A tryptophan set in a loop is the most distinctive residue of this site on the AraC/XylS-type helix-turn-helix domain of PocR, a regulatory protein from Salmonella typhimurium.

Target sequence: KKALRYIDAHLSDDLRLEDVASHVYLSPYYFSKLFKKYQGIGFNAWVNRQRMVSARELLCHSDWSIASIARNLGFSQTSYFCKVFRQTYQVTPQAYRQQ

Starting 88-residue minibinder: SPEEERRAMEETFRTFRVAARIFENNIRKILRRAAASGGGSGSGREDRARARDHQRRYDRAASALRRAKTAAAADAQLQRIHRIILEI

In silico complex, binder last:
């Protein structure tokens, strides 16, 4: 609960597992195992999934460039954002916006 | 129709929550940079002033969005918020 609130507040940052673990007073190792057990997927995958939900909203309801969306959702490289988006939704961000 | 209006409002508010989170994160980044500049430096004062200006304009648009009675009015405020974020 506290960890998820922290993650949501920092999604646009370079969010690291050890920072979240420290925030909730757990070792990175223990936090990682607990997170996967409770959420069903690893920390990085979960964070990227939440970022992809936000990406869909911005693609459909804003005129932001793909690069601006990626940057504002915490991706340092637009190419990686596009890769994660395509892996998640099976279409490119551009194609999704055009539908 | 009333159903189409309700659905459009729901969509606008969903996107507003995304924009609000991004705005908050971007303001936090400005303030972190201001703190890293040694507090009372000219660069830090400029960053804090920019953050206050962005915050004031955002608060006005967000308040107007929450009070909007139509989806069109809410969307207009959402587009103002989008512009504020991109200025950062």
């Amino acid at each position: 609960k506290k960890a998820l609130r922290y993650i949501d507040a920092h999604l646009s940052d370079d969010l690291r597992l050890e920072d979240v673990a420290s925030h909730v007073y757990l070792s990175p190792y223990y936090f990682s195992k607990l997170f996967k057990k409770y959420q069903g997927i690893g920390f990085n995958a979960w964070v990227n999934r939440q970022r992809m939900v936000s990406a869909r909203e911005l693609l459909c309801h804003s005129d932001w460039s793909i690069a601006s969306i990626a940057r504002n959702l915490g991706f340092s490289q637009t190419s990686y954002f596009c890769k994660v988006f395509r892996q998640t939704y099976q279409v490119t961000p551009q194609a999704y916006r055009q539908q | 129709s009333p159903e189409e209006e309700r659905r459009a409002m729901e969509e606008t508010f969903r996107t507003f929550r995304v924009a609000a989170r991004i705005f908050e994160n971007n303001i936090r980044k400005i303030l972190r940079r201001a703190a890293a500049s040694g507090g009372g430096s000219g660069s830090g004062r400029e960053d804090r002033a920019r953050a206050r200006d962005h915050q004031r304009r955002y608060d006005r648009a967000a308040s107007a969005l929450r009070r909007a009675k139509t989806a069109a009015a809410a969307d207009a405020q959402l587009q103002r918020i989008h512009r504020i974020i991109l200025e950062i």

The binder's first helix runs along the site, while its third meets the target loop bearing that tryptophan, Trp64. All structures and binding effects here are model predictions, and experiments might show otherwise. Each mutant derives from the parent sequence, the best design so far. Mutated residues belong to the binder, and their contact partners to the target.

## Mutant 1

Problem: Binder Asn25 rests on target Ser12, and Leu86 on Trp64. Is Asn25Ser/Leu86Gln a help, a hindrance, or neither for predicted binding?

Solution: A predicted help, and it becomes the parent sequence. Both contacts persist, and Ser25 adds a hydrogen bond to Asp13. That bond may contribute, but neither mutation is tested alone.

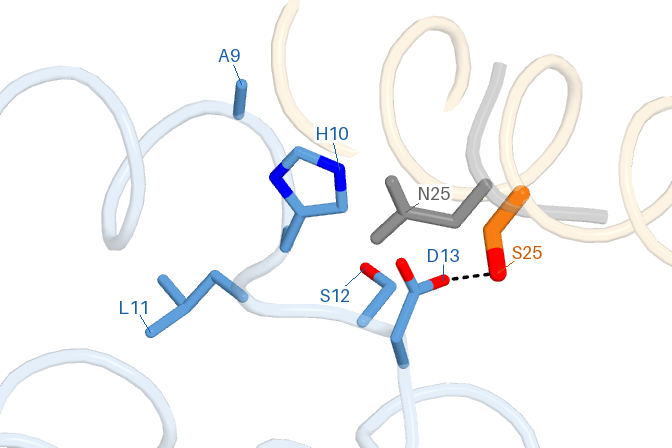
Asn25Ser near target Ser12 and Asp13, with the old side chain gray, the new one orange and target residues blue. These views use one predicted model apiece and draw its polar contacts as dashes; only those that persist from model to model count as bonds in the text.

## Mutant 2

Problem: Arg14, in helix 1, forms a salt bridge with target Glu57. Would Arg14Tyr be a stronger or a weaker candidate?

Solution: Weaker, the prediction suggests. Tyrosine lies against Val53 and Glu57, but a neutral ring probably cannot replace the charge pairing.

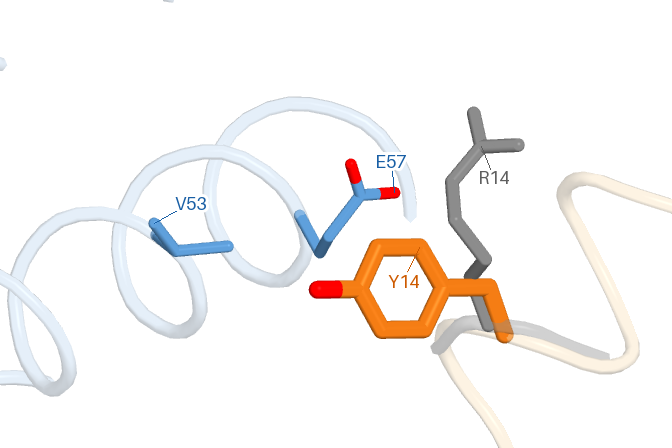
Arg14Tyr beside target Val53 and Glu57.

## Mutant 3

Problem: Leu78, in helix 3, only grazes target His61. Is Leu78Tyr predicted to bind less well than the parent sequence?

Solution: Yes, far weaker binding is predicted. Tyrosine also just grazes His61, while binder Gln79 and His82 lose their hydrogen bonds to its backbone. The larger ring may shift helix 3.

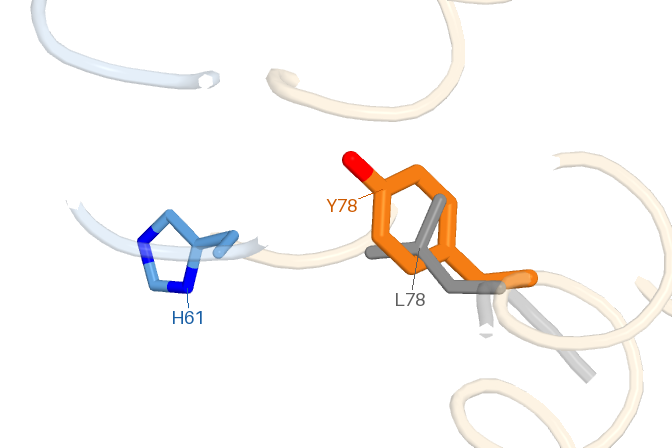
Leu78Tyr beside target His61.

## Mutant 4

Problem: Binder Ser25 hydrogen-bonds to target Asp13, while Arg28 pairs with that acid and bonds to Ala9's backbone. Does Ser25Thr/Arg28Tyr help, hinder, or do neither?

Solution: It hinders predicted binding. Thr25 still touches Ser12, but Tyr28 merely brushes His10. Losing those polar links probably matters, though the two mutations' effects cannot be separated.

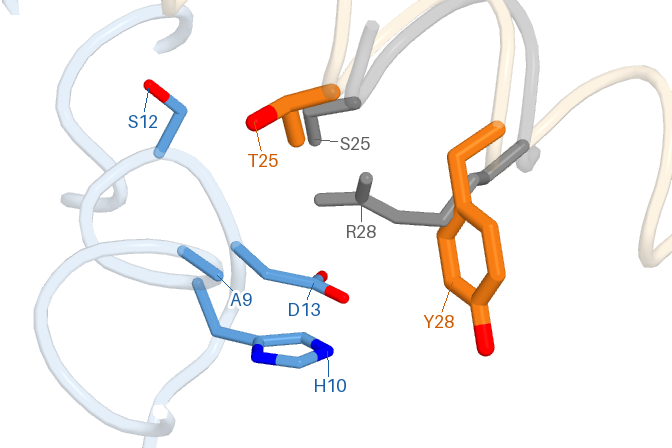
Ser25Thr/Arg28Tyr with target Ala9, His10, Ser12 and Asp13.

## Mutant 5

Problem: Ile22, in helix 1, nestles against target Trp64 and Asn72. Would Ile22Arg be expected to bind more strongly or more weakly?

Solution: Far more weakly, by prediction, with no reliable bound arrangement. A long, charged side chain probably suits this partly nonpolar patch poorly.

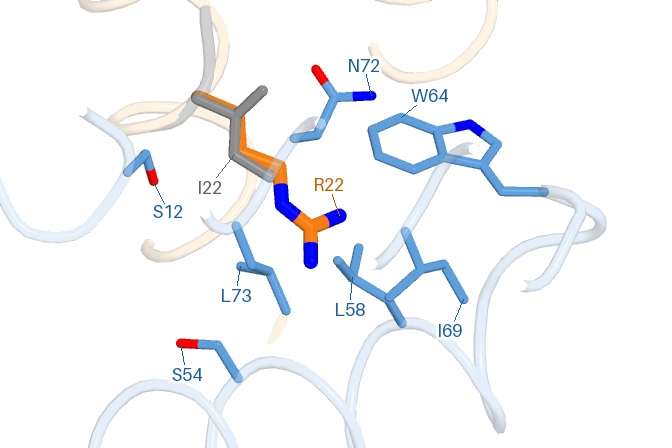
Ile22Arg, laid onto the parent's pose, near target Leu58, Trp64 and Asn72.

## Mutant 6

Problem: Ile22Tyr puts an aromatic ring in place of the same isoleucine, next to target Trp64 and Asn72. Is weaker binding expected?

Solution: Yes, much weaker binding is expected. The model cannot place this mutant with confidence, perhaps because the rigid ring is too large for the space.

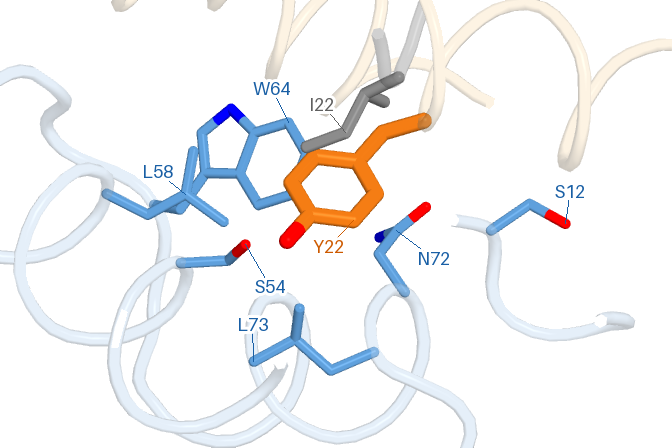
Ile22Tyr near target Leu58, Trp64 and Asn72.

## Mutant 7

Problem: Val18, in helix 1, sits against target Ser54, Glu57 and Leu58. What is the verdict on Val18Lys: help, hindrance, or neither?

Solution: A large predicted hindrance, leaving the binder's placement uncertain. Despite the nearby acid, crowding a charged lysine against Leu58 is probably costly.

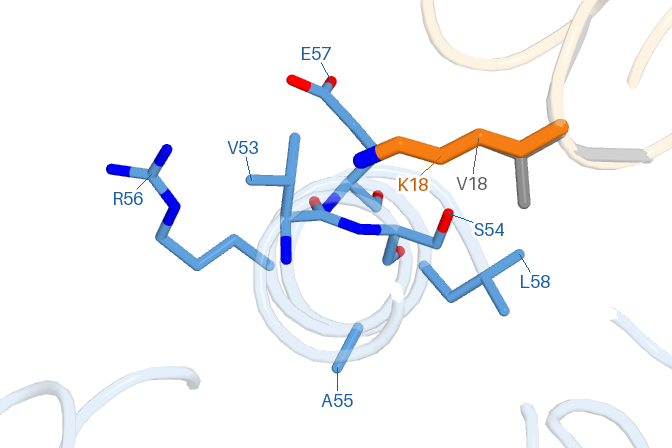
Val18Lys, overlaid on the parent's pose, with target Ser54, Glu57 and Leu58.

## Mutant 8

Problem: Ser25, in helix 1, touches target Ser12 and hydrogen-bonds to Asp13. Is Ser25Lys a stronger or a weaker candidate?

Solution: Neither; it is modelled as about equivalent and is not kept. Lysine lies along Ser12 and Asp13, where charge attraction may offset the lost hydrogen bond.

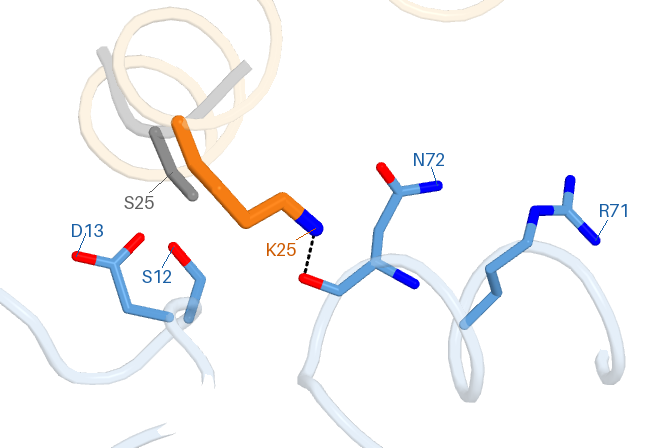
Ser25Lys with target Ser12, Asp13, Arg71 and Asn72.

## Mutant 9

Problem: His82, in helix 3, hydrogen-bonds to target His61's backbone and touches Ser62 and Trp64. Is poorer binding expected from His82Leu?

Solution: No; better binding is expected, and the mutation is carried forward. Leucine gives up that bond but still meets Ser62 and Trp64. Its nonpolar surface probably suits the tryptophan ring better.

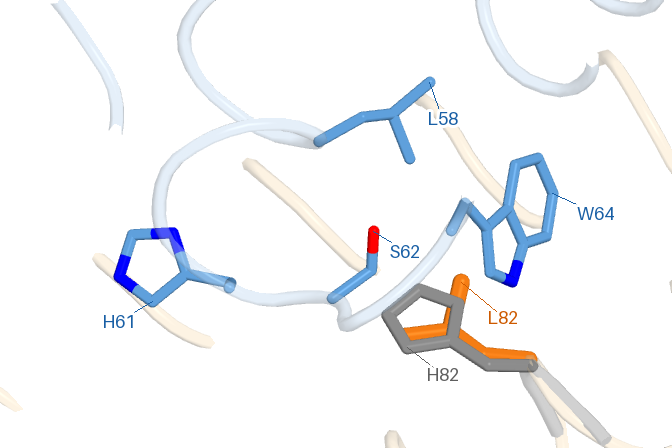
His82Leu with target His61, Ser62 and Trp64.

## Mutant 10

Problem: Binder Ile22 still contacts target Trp64 and Asn72. Is Ile22Met helpful, harmful, or neither?

Solution: Harmful to predicted binding. Methionine keeps both partners and also reaches Leu58 and Leu73, so the contacts do not explain the decline. Immobilizing a more flexible side chain may carry a cost.

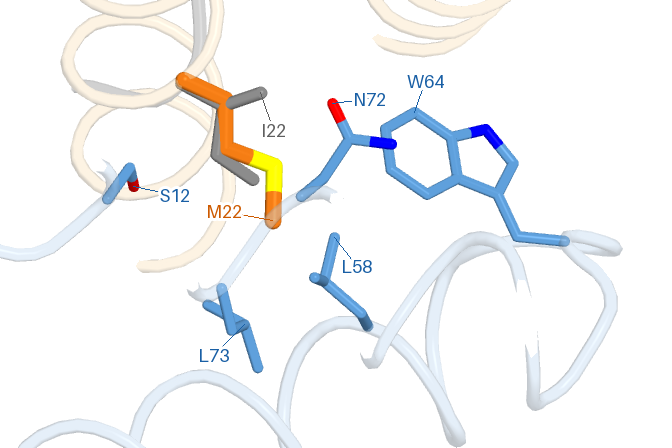
Ile22Met among target Leu58, Trp64, Asn72 and Leu73.

## Mutant 11

Problem: In helix 1, Glu11 skims target Glu57 and His61, while Val18 meets Ser54, Glu57 and Leu58. Would Glu11Ser/Val18Ile strengthen or weaken predicted binding?

Solution: Neither, by prediction, so the parent sequence stands. Ser11 hydrogen-bonds to His61 and Ile18 keeps valine's partners. Losses elsewhere, including binder Arg21's bond to target Ser54, may cancel any gain.

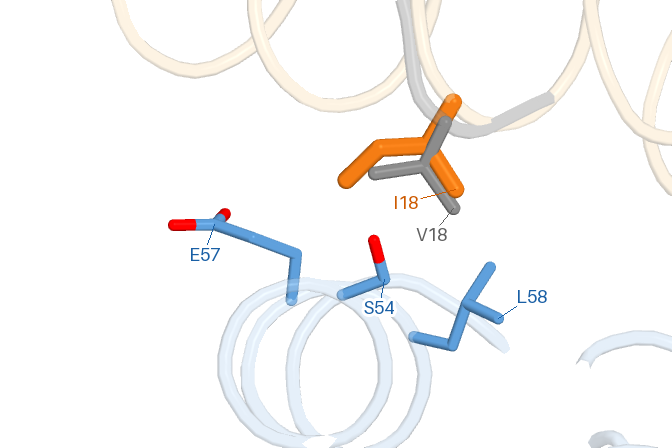
Val18Ile with target Ser54, Glu57 and Leu58.

## Mutant 12

Problem: Ile85 and Gln86, in helix 3, both lean on target Trp64. Should Ile85Tyr/Gln86Met be expected to bind less well?

Solution: Yes, far weaker binding is expected, and no trustworthy complex emerges. Tyrosine might crowd Trp64, but either mutation could be responsible.

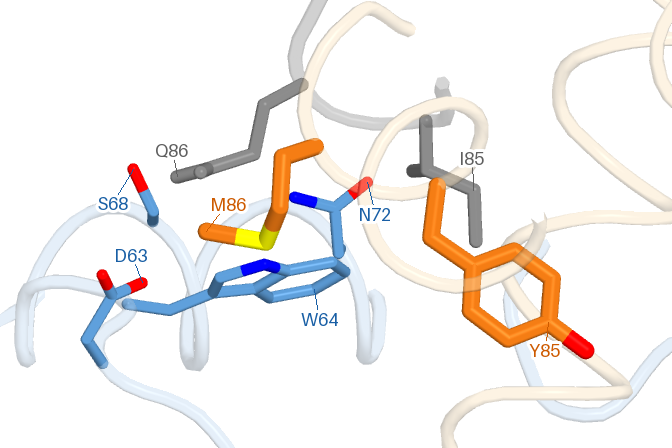
Ile85Tyr/Gln86Met, laid onto the parent's pose, near target Asp63, Trp64, Ser68 and Asn72.

## Mutant 13

Problem: Binder Val18 contacts target Ser54, Glu57 and Leu58, whereas Ala36, farther along helix 1, has no lasting partner. Is Val18Ile/Ala36Ser a help, a hindrance, or neither?

Solution: Neither, really, in the prediction, and it is set aside. Ile18 retains those contacts and Ser36 gains none. Position 18 apparently has room for an extra carbon.

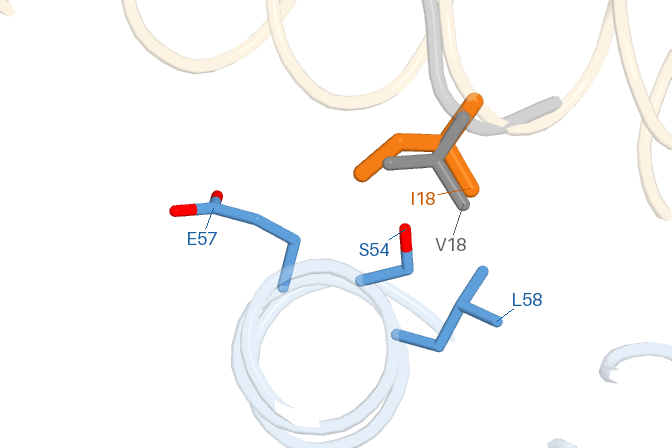
Val18Ile against target Ser54, Glu57 and Leu58.

## Mutant 14

Problem: Binder Ser25 engages target Ser12 and Asp13. Would Ser25Pro make a stronger or a weaker candidate?

Solution: A far weaker one, as modelled, with no dependable docking. Proline lacks the backbone amide hydrogen a helix needs, so it probably distorts helix 1.

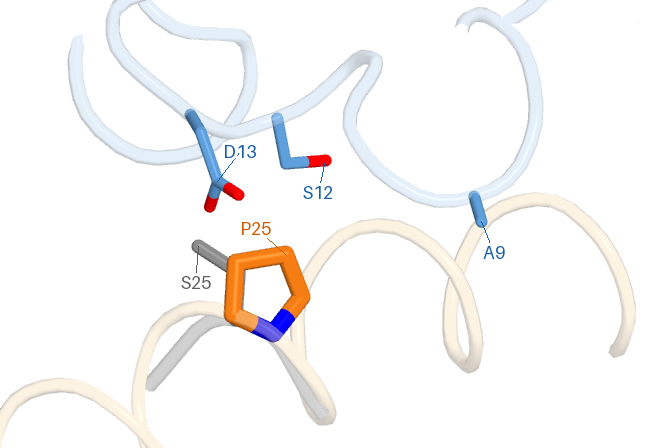
Ser25Pro, overlaid on the parent's pose, near target Ala9, Ser12 and Asp13.

## Mutant 15

Problem: In helix 1, Arg21 forms a salt bridge with target Asp8, touches Leu11 and hydrogen-bonds to Ser54, while Lys29 scarcely reaches Ser12. Is weaker binding predicted for Arg21Tyr/Lys29Thr?

Solution: No, comparable binding is predicted, and the parent sequence stays. Tyr21 keeps the Ser54 bond and lies against Ala9, Leu11, Ser12 and Leu73, perhaps compensating for the lost salt bridge. Thr29 has no consistent partner.

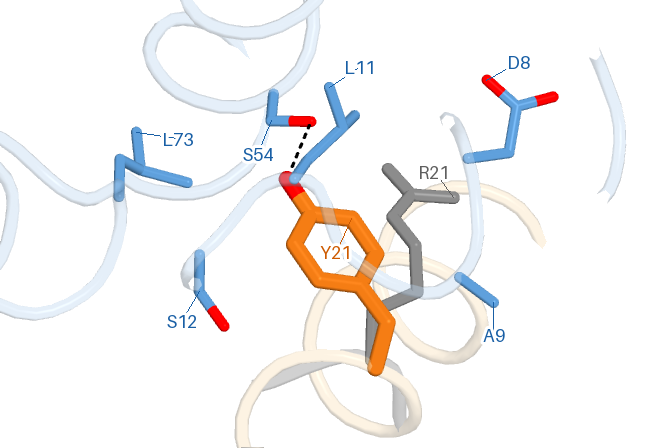
Arg21Tyr among target Asp8, Leu11, Ser54 and Leu73.

## Mutant 16

Problem: Arg21Glu reverses the charge of the binder residue that meets target Asp8, Leu11 and Ser54. Does it help, hinder, or do neither?

Solution: It helps predicted binding and joins the parent sequence. Glu21 touches Ala9 and hydrogen-bonds to the backbone of Leu11 and Ser12, plus Ser12's side chain. Carboxylates are good hydrogen-bond acceptors, and this grip on the loop seems to outweigh both the lost salt bridge and repulsion from nearby Asp13.

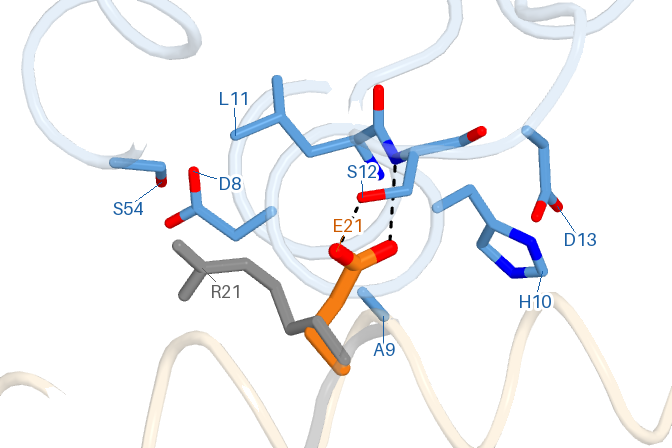
Arg21Glu with target Asp8, Leu11, Ser12 and Asp13.

## Mutant 17

Problem: Arg28, in helix 1, bonds to target Ala9's backbone, rests on His10 and pairs with Asp13. Is Arg28Leu a stronger or a weaker candidate?

Solution: Much weaker, the model suggests, with no convincing bound position. Leucine can supply neither the charge nor the hydrogen bond, a likely cause that also fits the decline of the Tyr28-containing mutant.

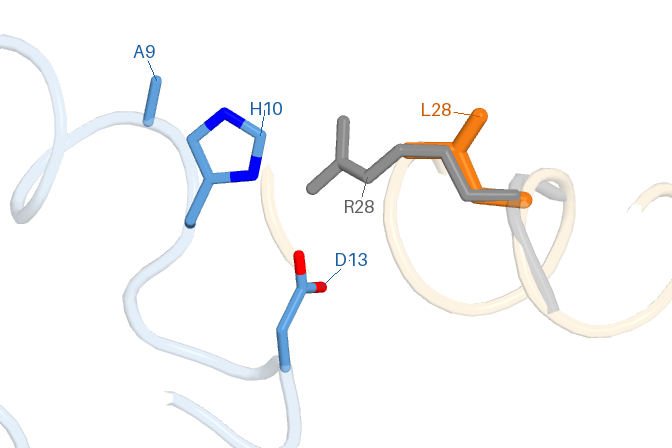
Arg28Leu, laid onto the parent's pose, near target Ala9, His10 and Asp13.

## What the target wants

The best design, Arg21Glu/Asn25Ser/His82Leu/Leu86Gln, is predicted to bind far better than the starting one, with a confidently modelled interface.

Final sequence: SPEEERRAMEETFRTFRVAAEIFESNIRKILRRAAASGGGSGSGREDRARARDHQRRYDRAASALRRAKTAAAADAQLQRILRIIQEI

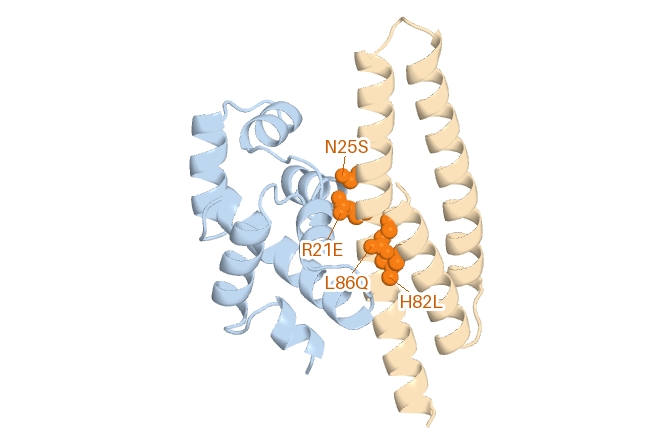
The final complex, with the target pale blue, the binder pale orange and side chains that differ from the start as orange spheres.

The predictions favor compact aliphatic side chains around target Leu58 and Trp64: valine or isoleucine at binder position 18, isoleucine at 22 and leucine at 82, with Ile85 and Gln86 also covering the tryptophan.

Around that core they favor well-placed polar groups. Binder Arg14 and Arg28 pair with target Glu57 and Asp13, respectively, and binder Glu21 hydrogen-bonds to the target loop at Leu11 and Ser12. Binder position 25 accepts serine or lysine.

They disfavor lysine at binder position 18; arginine, tyrosine or methionine at 22; proline at 25; tyrosine at 78; the Ile85Tyr/Gln86Met pair; and trading Arg14 or Arg28 for the uncharged residues tried. As methionine at 22 illustrates, touching more of the target need not improve predicted binding.